# Fitting a nanobody to a PRC-barrel surface

This site on a PRC-barrel domain-containing protein from Natronoarchaeum poses a problem of mixed chemistry. Its strands expose glycines and branched hydrophobic side chains, with arginine and glutamate close by, so a binder has to cover a greasy patch while accommodating charges of both signs.

Target sequence: MSSLSDAVGSIVVDAAGDRVGVVTDSDGDRLFVRPEPGALDAVASKFGWMEARRDAYPLAPEHVATAGGGTVRLRE

Starting nanobody: EVQLVESGGGLVQAGGSLRLSCVASGITIGSHALAWYRQPPGNERDWVATIFSGIPILADSVKGRFTVSRDNAKNTLYLQMNSLEPEDTATYYCWDHDTDIWGQGTLVTVSS

Co-folded model of the target and the binder:
């Protein structure tokens, strides 16, 4: 049983612990993240978030280092 | 000691409005990531809304009906709930991500 829906609402942080955005939804296979405006440039190329008009960007679980306690930490 | 105290819950008819407050003490919330969650009867907590860096973000199920805001002078997080539906019935909790502290919750009941 997948627990991806449990991550909805979590704050996304990069490997250094800097806040990147918030998980707004999941589709069972991926999370969707609304990035903090200042964080988008730092992470966009790493995760393929190149389309400027999206409210939320897909994040594959492979990019997640840890999840829990309301925080999703990304891999470096 | 750090505390979050929710208030403003109650019984309301469908289509009505309520404003929830979450007053913080022991911390200054101005830069913190703050969120509202809700727990419907017999179900798990669901995310409702988050505010951080001044940016409000709402769950799709409440987008357009709810608004989250913060008043730093009062050290208070708000949830304005409009066009309430019976499915919004839940205990509403505020949460401070930065300290991992939850409030005790305030019950909202929406009657049809």
């Amino acid at each position: 049983m997948s627990s991806l829906s449990d991550a909805v609402g979590s704050i996304v942080v990069d490997a250094a612990g800097d806040r990147v955005g918030v998980v707004t939804d999941s589709d069972g296979d991926r999370l969707f993240v609304r990035p903090e405006p200042g964080a988008l440039d730092a992470v966009a190329s790493k995760f393929g978030w190149m389309e400027a008009r999206r409210d939320a960007y897909p994040l594959a679980p492979e990019h997640v280092a840890t999840a829990g306690g309301g925080t999703v930490r990304l891999r470096e | 000691e750090v505390q979050l105290v929710e208030s403003g819950g109650g019984l309301v008819q469908a289509g009505g409005s309520l404003r929830l407050s979450c007053v913080a003490s022991g911390i200054t919330i101005g830069s913190h990531a703050l969120a509202w969650y809700r727990q419907p009867p017999g179900n798990e907590r669901d995310w409702v809304a988050t505010i951080f860096s001044g940016i409000p973000i709402l769950a799709d199920s409440v987008k357009g009906r709810f608004t989250v805001s913060r008043d730093n002078a009062k050290n208070t997080l708000y949830l304005q709930m409009n066009s309430l539906e019976p499915e919004d019935t839940a205990t509403y909790y505020c949460w401070d991500h930065d300290t991992d502290i939850w409030g005790q919750g305030t019950l909202v009941t929406v009657s049809s």

All structures and binding effects here are model predictions, and experiments might show otherwise. Numbering is sequential along each chain and follows no antibody scheme.

At the start, the binder's CDR2 lies across target Val22, Arg34, Glu36 and Pro37. CDR1 and CDR3 both meet target Ile11 and Arg19, while framework Trp47 rests on target Val8, Gly9 and Thr24. Each round edits the working design, meaning the best so far.

## The loops around target Ile11, Arg19 and Val22

Round 1 pairs F52N with D98W and is predicted to impair binding severely. Binder Phe52 originally covers target Ile11, Gly21, Val22 and Glu36, and binder Asp98 forms a salt bridge with target Arg19. The variant cannot be placed reliably. Losing either the hydrophobic cover or the charge pair could be responsible.

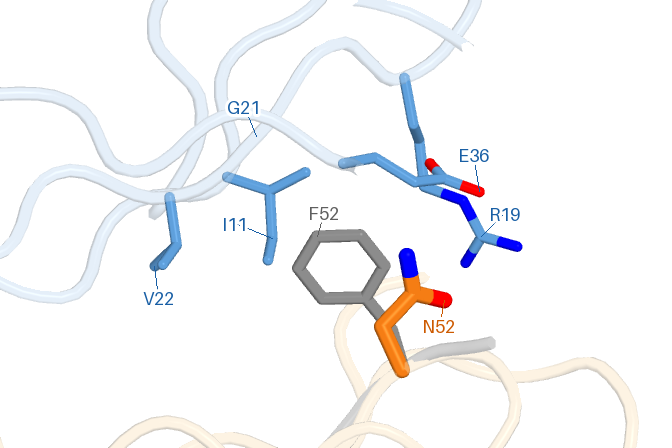
F52N overlaid on the earlier pose, with the old side chain gray, the new one orange, and target Ile11, Arg19, Gly21, Val22 and Glu36 blue. The close-ups each come from a single predicted structure, whose polar contacts are dashed; a bond that most other predictions lack is treated as absent in the text.

In round 2, F52Y leaves predicted binding about the same. The tyrosine hydrogen-bonds to target Glu36 and touches Arg19 and Val22, but gives up Ile11 and Gly21. The gains seem to offset the losses, and the working design keeps phenylalanine.

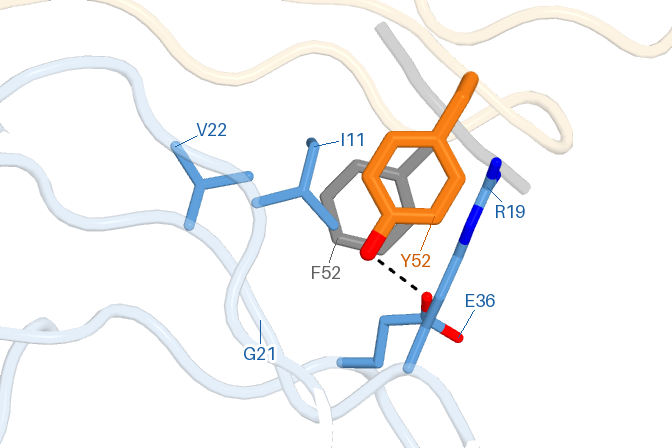
F52Y among target Ile11, Arg19, Gly21, Val22 and Glu36.

A33I and H97M, in round 3, are predicted to impair binding greatly. Both original residues touch target Ile11, and the histidine also hydrogen-bonds to target Thr71. No dependable pose emerges. Isoleucine may crowd the shared contact, while methionine is a poor substitute for a hydrogen-bonding ring.

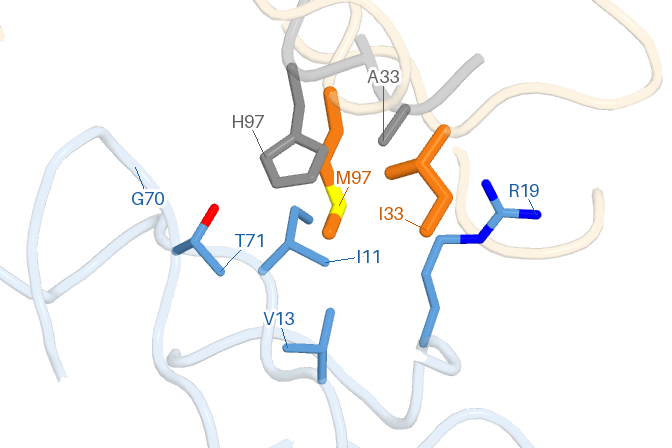
H97M and A33I with target Ile11, Val13, Arg19, Gly70 and Thr71.

Round 4 combines A33W with S53N, which is predicted to impair binding sharply. The alanine's contact with target Ile11 and the serine's hydrogen bond to target Glu36 give way to an uncertain arrangement. Tryptophan may be too large for a methyl group's place, though the asparagine could contribute.

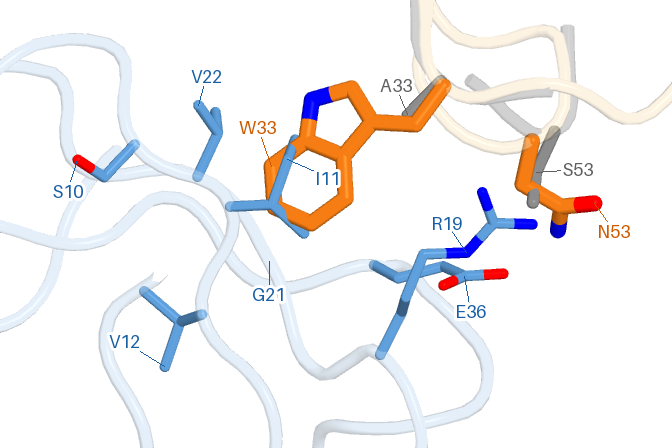
A33W and S53N overlaid on the earlier pose, near target Ile11, Arg19, Val22 and Glu36.

On its own, I57K in round 5 is predicted to impair binding severely. The isoleucine lies against target Val22 and Arg34, whereas the lysine variant has no trustworthy placement. A positive charge between a hydrophobic side chain and an arginine probably suits neither neighbor.

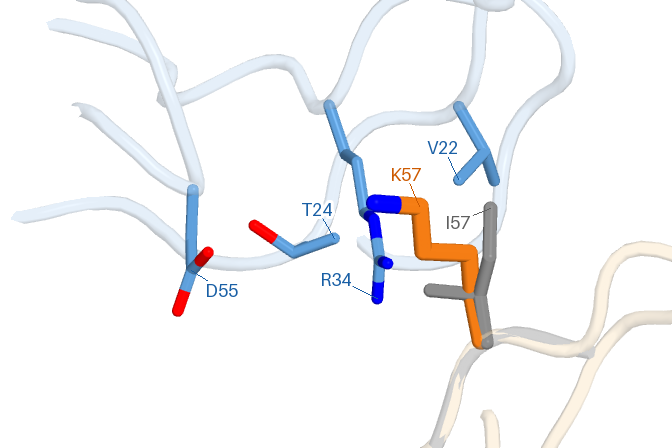
I57K overlaid on the earlier pose, with target Val22, Thr24, Arg34 and Asp55.

Round 6 brings T50D and I55V, together predicted to impair binding greatly. Binder Thr50 only grazes target Gly9 and Val22, and binder Ile55 rests on target Pro37. With the new pose unresolved, a partly buried carboxylate and a shortened hydrophobic contact are both plausible causes.

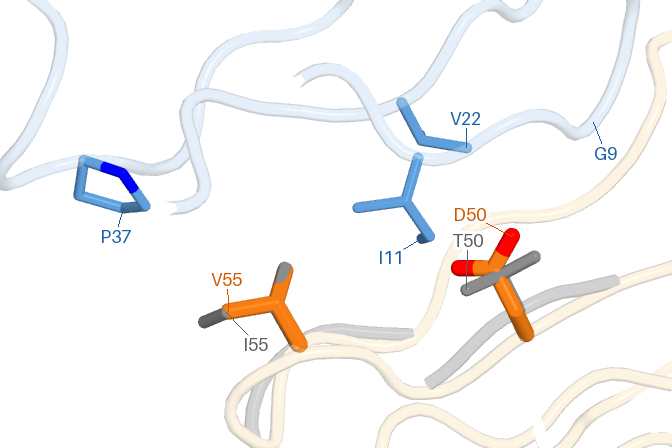
T50D and I55V overlaid on the earlier pose, with target Gly9, Ile11, Val22 and Pro37.

In round 7, S31Q with D98Q is predicted to impair binding. Both original residues engage target Arg19, the serine through a backbone hydrogen bond and the aspartate through its charge. The new contacts are uncertain, but neutral glutamine cannot preserve a salt bridge. The starting nanobody remains the working design.

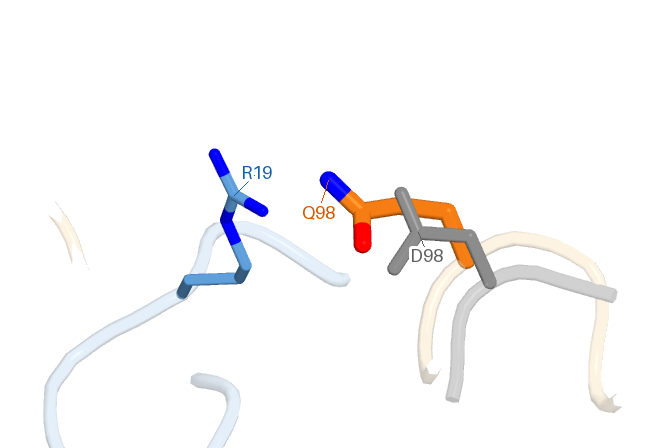
D98Q beside target Arg19.

## CDR2 and CDR1 along the target's strands

Round 8 introduces S53Y and I57V, and the pair is predicted to improve binding. Tyrosine keeps the serine's hydrogen bond to target Glu36, adds one to Arg19, and lies against Glu36 and Pro37. Valine meets target Gly9 and Thr24, instead of the isoleucine's partners Val22 and Arg34.

The neighbors adjust too. Binder Thr50 now sits on target Gly9 and hydrogen-bonds to its backbone, and binder Ile55 moves from target Pro37 to Arg34. Binder Trp47 leaves target Thr24, and binder Asp60 is no longer near the like-charged target Asp25. The benefit may come from this broader reseating, so neither edit gets sole credit. Both are carried forward.

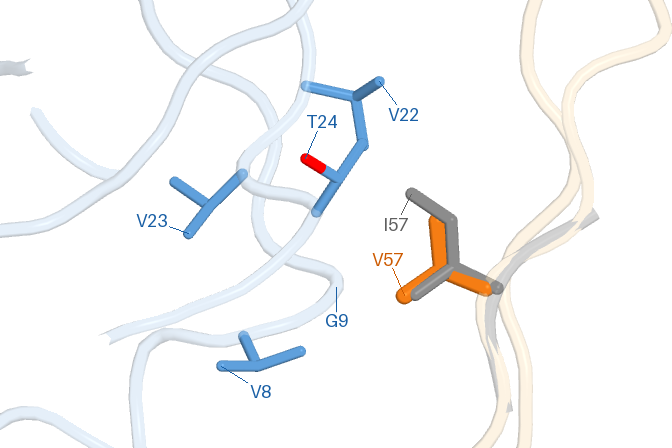
I57V, with the old binder overlaid on the new pose, near target Val8, Gly9, Val22, Val23 and Thr24.

S31D and P56T, in round 9, are predicted to improve binding, and both join the working design. Binder position 31 keeps its backbone hydrogen bond to target Arg19, and position 56 has no lasting target contact before or after. Binder Ile55 gains target Val22, while binder Tyr53 loses its bond to Arg19. These contacts do not clearly explain the gain.

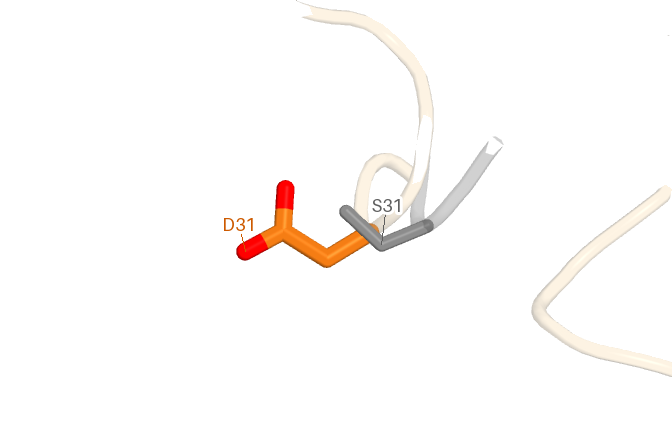
S31D, with no target residue near enough to be drawn.

Round 10 makes the single edit F52L, which is predicted to improve binding. Leucine retains the ring's contacts with target Gly21, Val22 and Glu36 and drops those with Ile11 and Arg19. Touching less of the target is no handicap here, perhaps because a smaller hydrophobic side chain settles more easily against the strand. The working design takes Leu52.

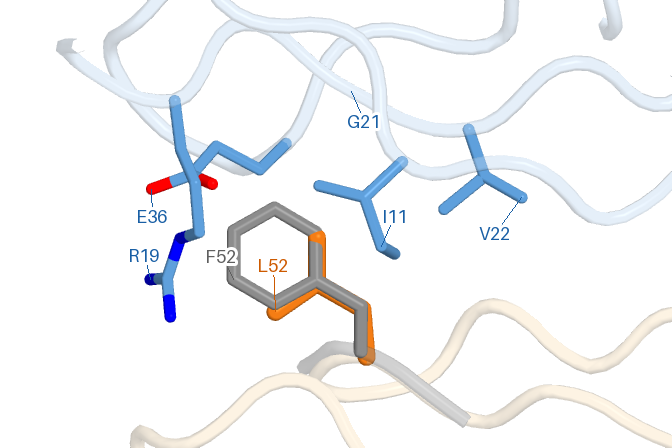
F52L among target Ile11, Arg19, Gly21, Val22 and Glu36.

In round 11, D31R and L52F are predicted to impair binding. Binder position 31 loses its backbone hydrogen bond to target Arg19, although the restored phenylalanine and binder His97 both pick up contacts with that arginine. Undoing the leucine probably costs something, and a positive charge near Arg19 may add to it.

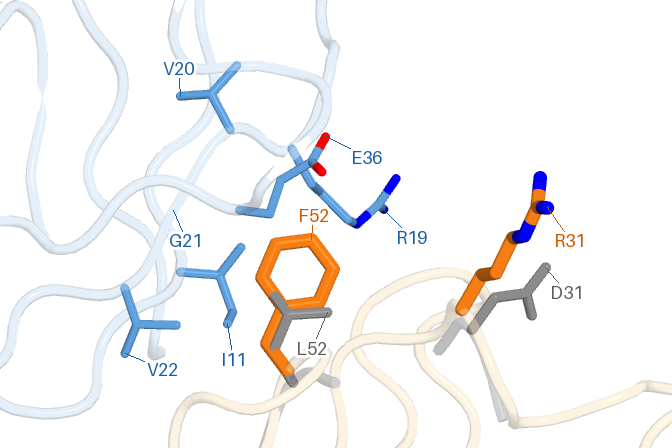
L52F and D31R with target Ile11, Arg19, Gly21, Val22 and Glu36.

Round 12 restores two starting residues through L52F and Y53S, a combination predicted to impair binding. Phenylalanine again reaches target Ile11 and Arg19, but serine only brushes target Glu36 and Pro37, which the tyrosine covers. That loss plausibly matters, though it cannot be separated from the change next door.

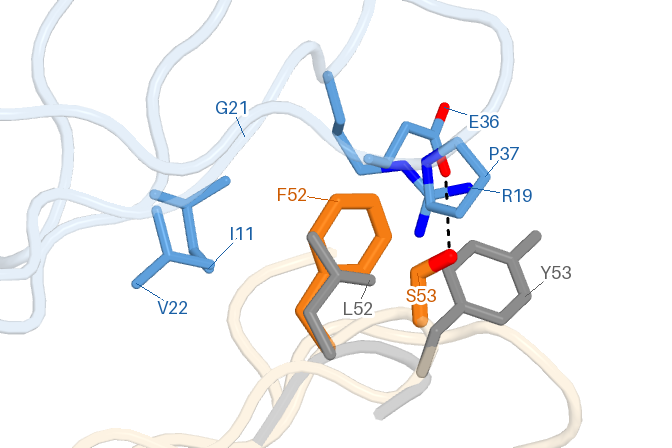
L52F and Y53S with target Ile11, Arg19, Val22, Glu36 and Pro37.

I55L, alone in round 13, is predicted to impair binding severely. Leucine touches target Val22 and Arg34 just as isoleucine does. Binder Thr50 and Val57 even gain contact with Val22, and binder Tyr53 hydrogen-bonds to target Arg19. The contacts leave the penalty unexplained, though where the side chain branches may matter.

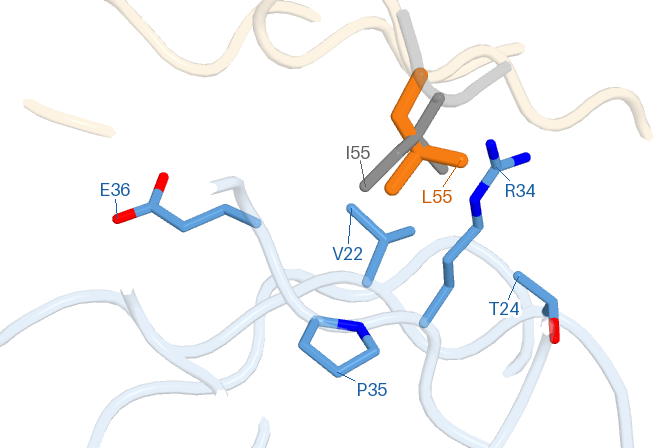
I55L with target Val22, Thr24, Arg34, Pro35 and Glu36.

Round 14 couples L34M to L52F and is predicted to impair binding. Neither residue at binder position 34 holds a contact with the target. Phenylalanine regains target Ile11 and Arg19, and that arginine acquires a salt bridge from binder Asp31 and a hydrogen bond from binder Tyr53. These additions apparently cannot offset the loss of Leu52, or an effect of methionine within the nanobody. The working design is unchanged.

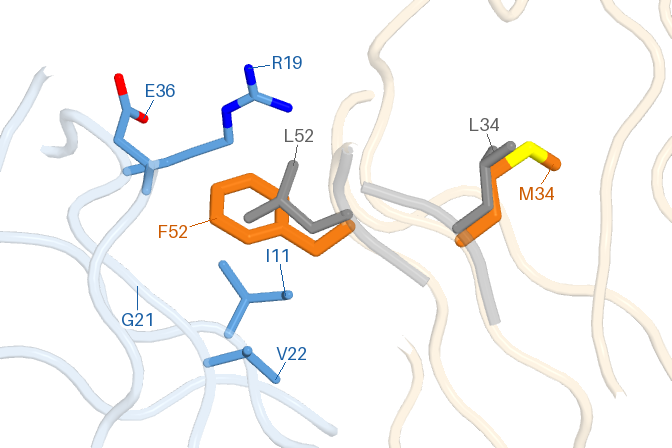
L52F and L34M with target Ile11, Arg19, Gly21, Val22 and Glu36.

## CDR3 and CDR2 at target Arg19 and Glu36

Together, Y53W and H97Y in round 15 are predicted to impair binding. Tryptophan still covers target Glu36 and Pro37 and adds a hydrogen bond to Glu36. Binder Tyr97 keeps target Ile11 and reaches Val13 and Arg19, but lacks the histidine's hydrogen bond to Thr71. Binder Leu52 also loses target Val22, suggesting that the larger rings disturb the fit.

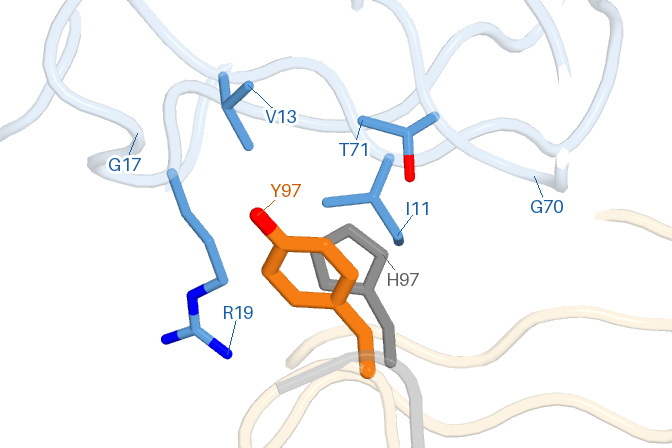
H97Y with target Ile11, Val13, Arg19, Gly70 and Thr71.

Round 16 makes only D98Y, and this is predicted to impair binding greatly. The aspartate lies against target Arg19 and pairs with its charge, whereas tyrosine finds no stable partner. Because the edit stands alone, it gives good grounds to infer that this salt bridge matters, consistent with the earlier tryptophan and glutamine variants.

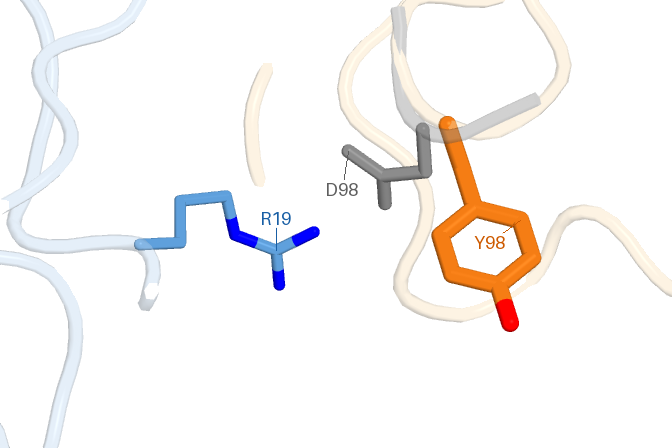
D98Y beside target Arg19.

In round 17, L52D with Y53E is predicted to impair binding. The aspartate gains a salt bridge to target Arg19, and the glutamate still touches target Glu36 and Pro37. However, both acids sit close to Glu36, where neutral side chains lie in the working design, and binder Thr50 no longer rests on target Gly9. Repulsion probably outweighs the new charge pair.

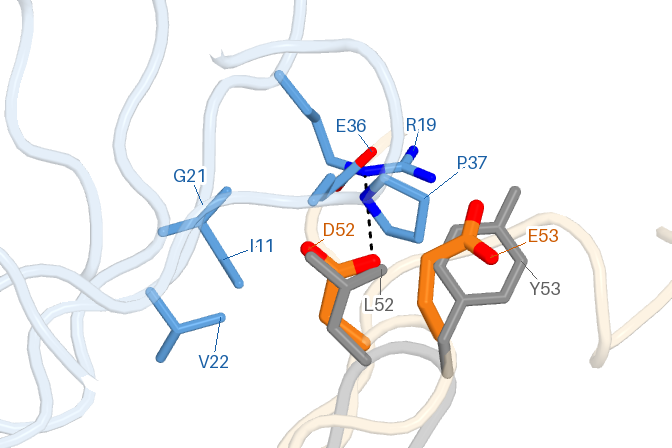
L52D and Y53E with target Ile11, Arg19, Val22, Glu36 and Pro37.

Round 18 joins Y53R to H97Y, and the result is predicted to impair binding severely. The new arginine forms a salt bridge with target Glu36, but approaches target Arg19 and gives up the tyrosine's packing on Glu36 and Pro37. Binder Tyr97 touches target Ile11, Val13, Arg19 and Thr71 without the histidine's hydrogen bond. Either edit could be responsible, and neither is kept.

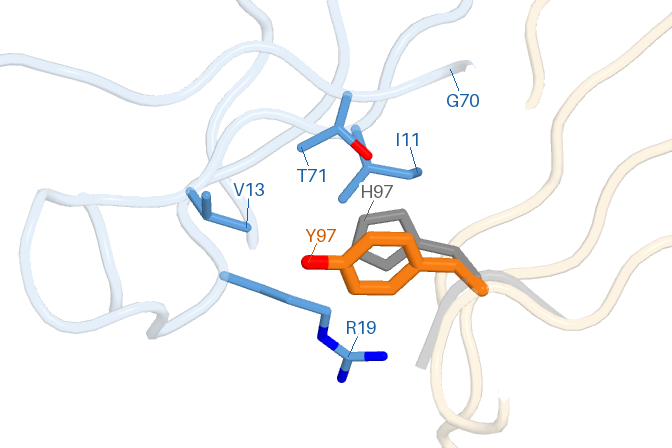
H97Y among target Ile11, Val13, Arg19, Gly70 and Thr71.

## The whole interface

The best design overall is the one from round 10. It carries S31D, F52L, S53Y, P56T and I57V, which together are predicted to improve binding greatly over the start, and its interface is modelled with confidence.

Final sequence: EVQLVESGGGLVQAGGSLRLSCVASGITIGDHALAWYRQPPGNERDWVATILYGITVLADSVKGRFTVSRDNAKNTLYLQMNSLEPEDTATYYCWDHDTDIWGQGTLVTVSS

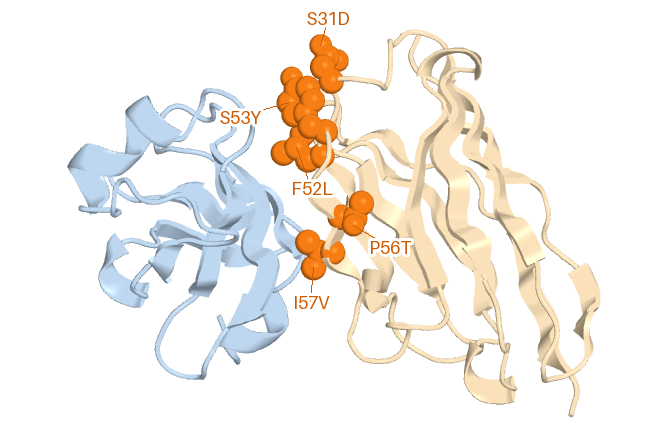
The final complex, with the target pale blue, the binder pale orange, and side chains that differ from the start as orange spheres.

The predictions favor compact hydrophobic side chains over the target's strands: binder Leu52 on target Gly21 and Val22, binder Ile55 on target Val22 and Arg34, and binder Val57 on target Gly9 and Thr24. Beside them, they favor a neutral ring, binder Tyr53, over target Glu36 and Pro37, and an acid at binder position 98 facing target Arg19. Single edits support Leu52, Ile55 and Asp98, while the gain from Tyr53 and Val57 is shared.

The favored design also keeps small Ala33 against target Ile11, His97 hydrogen-bonded to target Thr71, and Thr50 bonded to the backbone of target Gly9, though these positions are only edited in pairs. Binder Trp47 and Trp95 supply further packing and go untested.

The predictions argue against removing the charge at binder position 98, placing lysine at 57, or treating leucine and isoleucine as interchangeable at 55. More tentatively, they disfavor bulk at 33 and charges at 50, 52 and 53. Target Arg19 and Glu36 lie so close together that a charge placed between them to attract one risks repelling the other.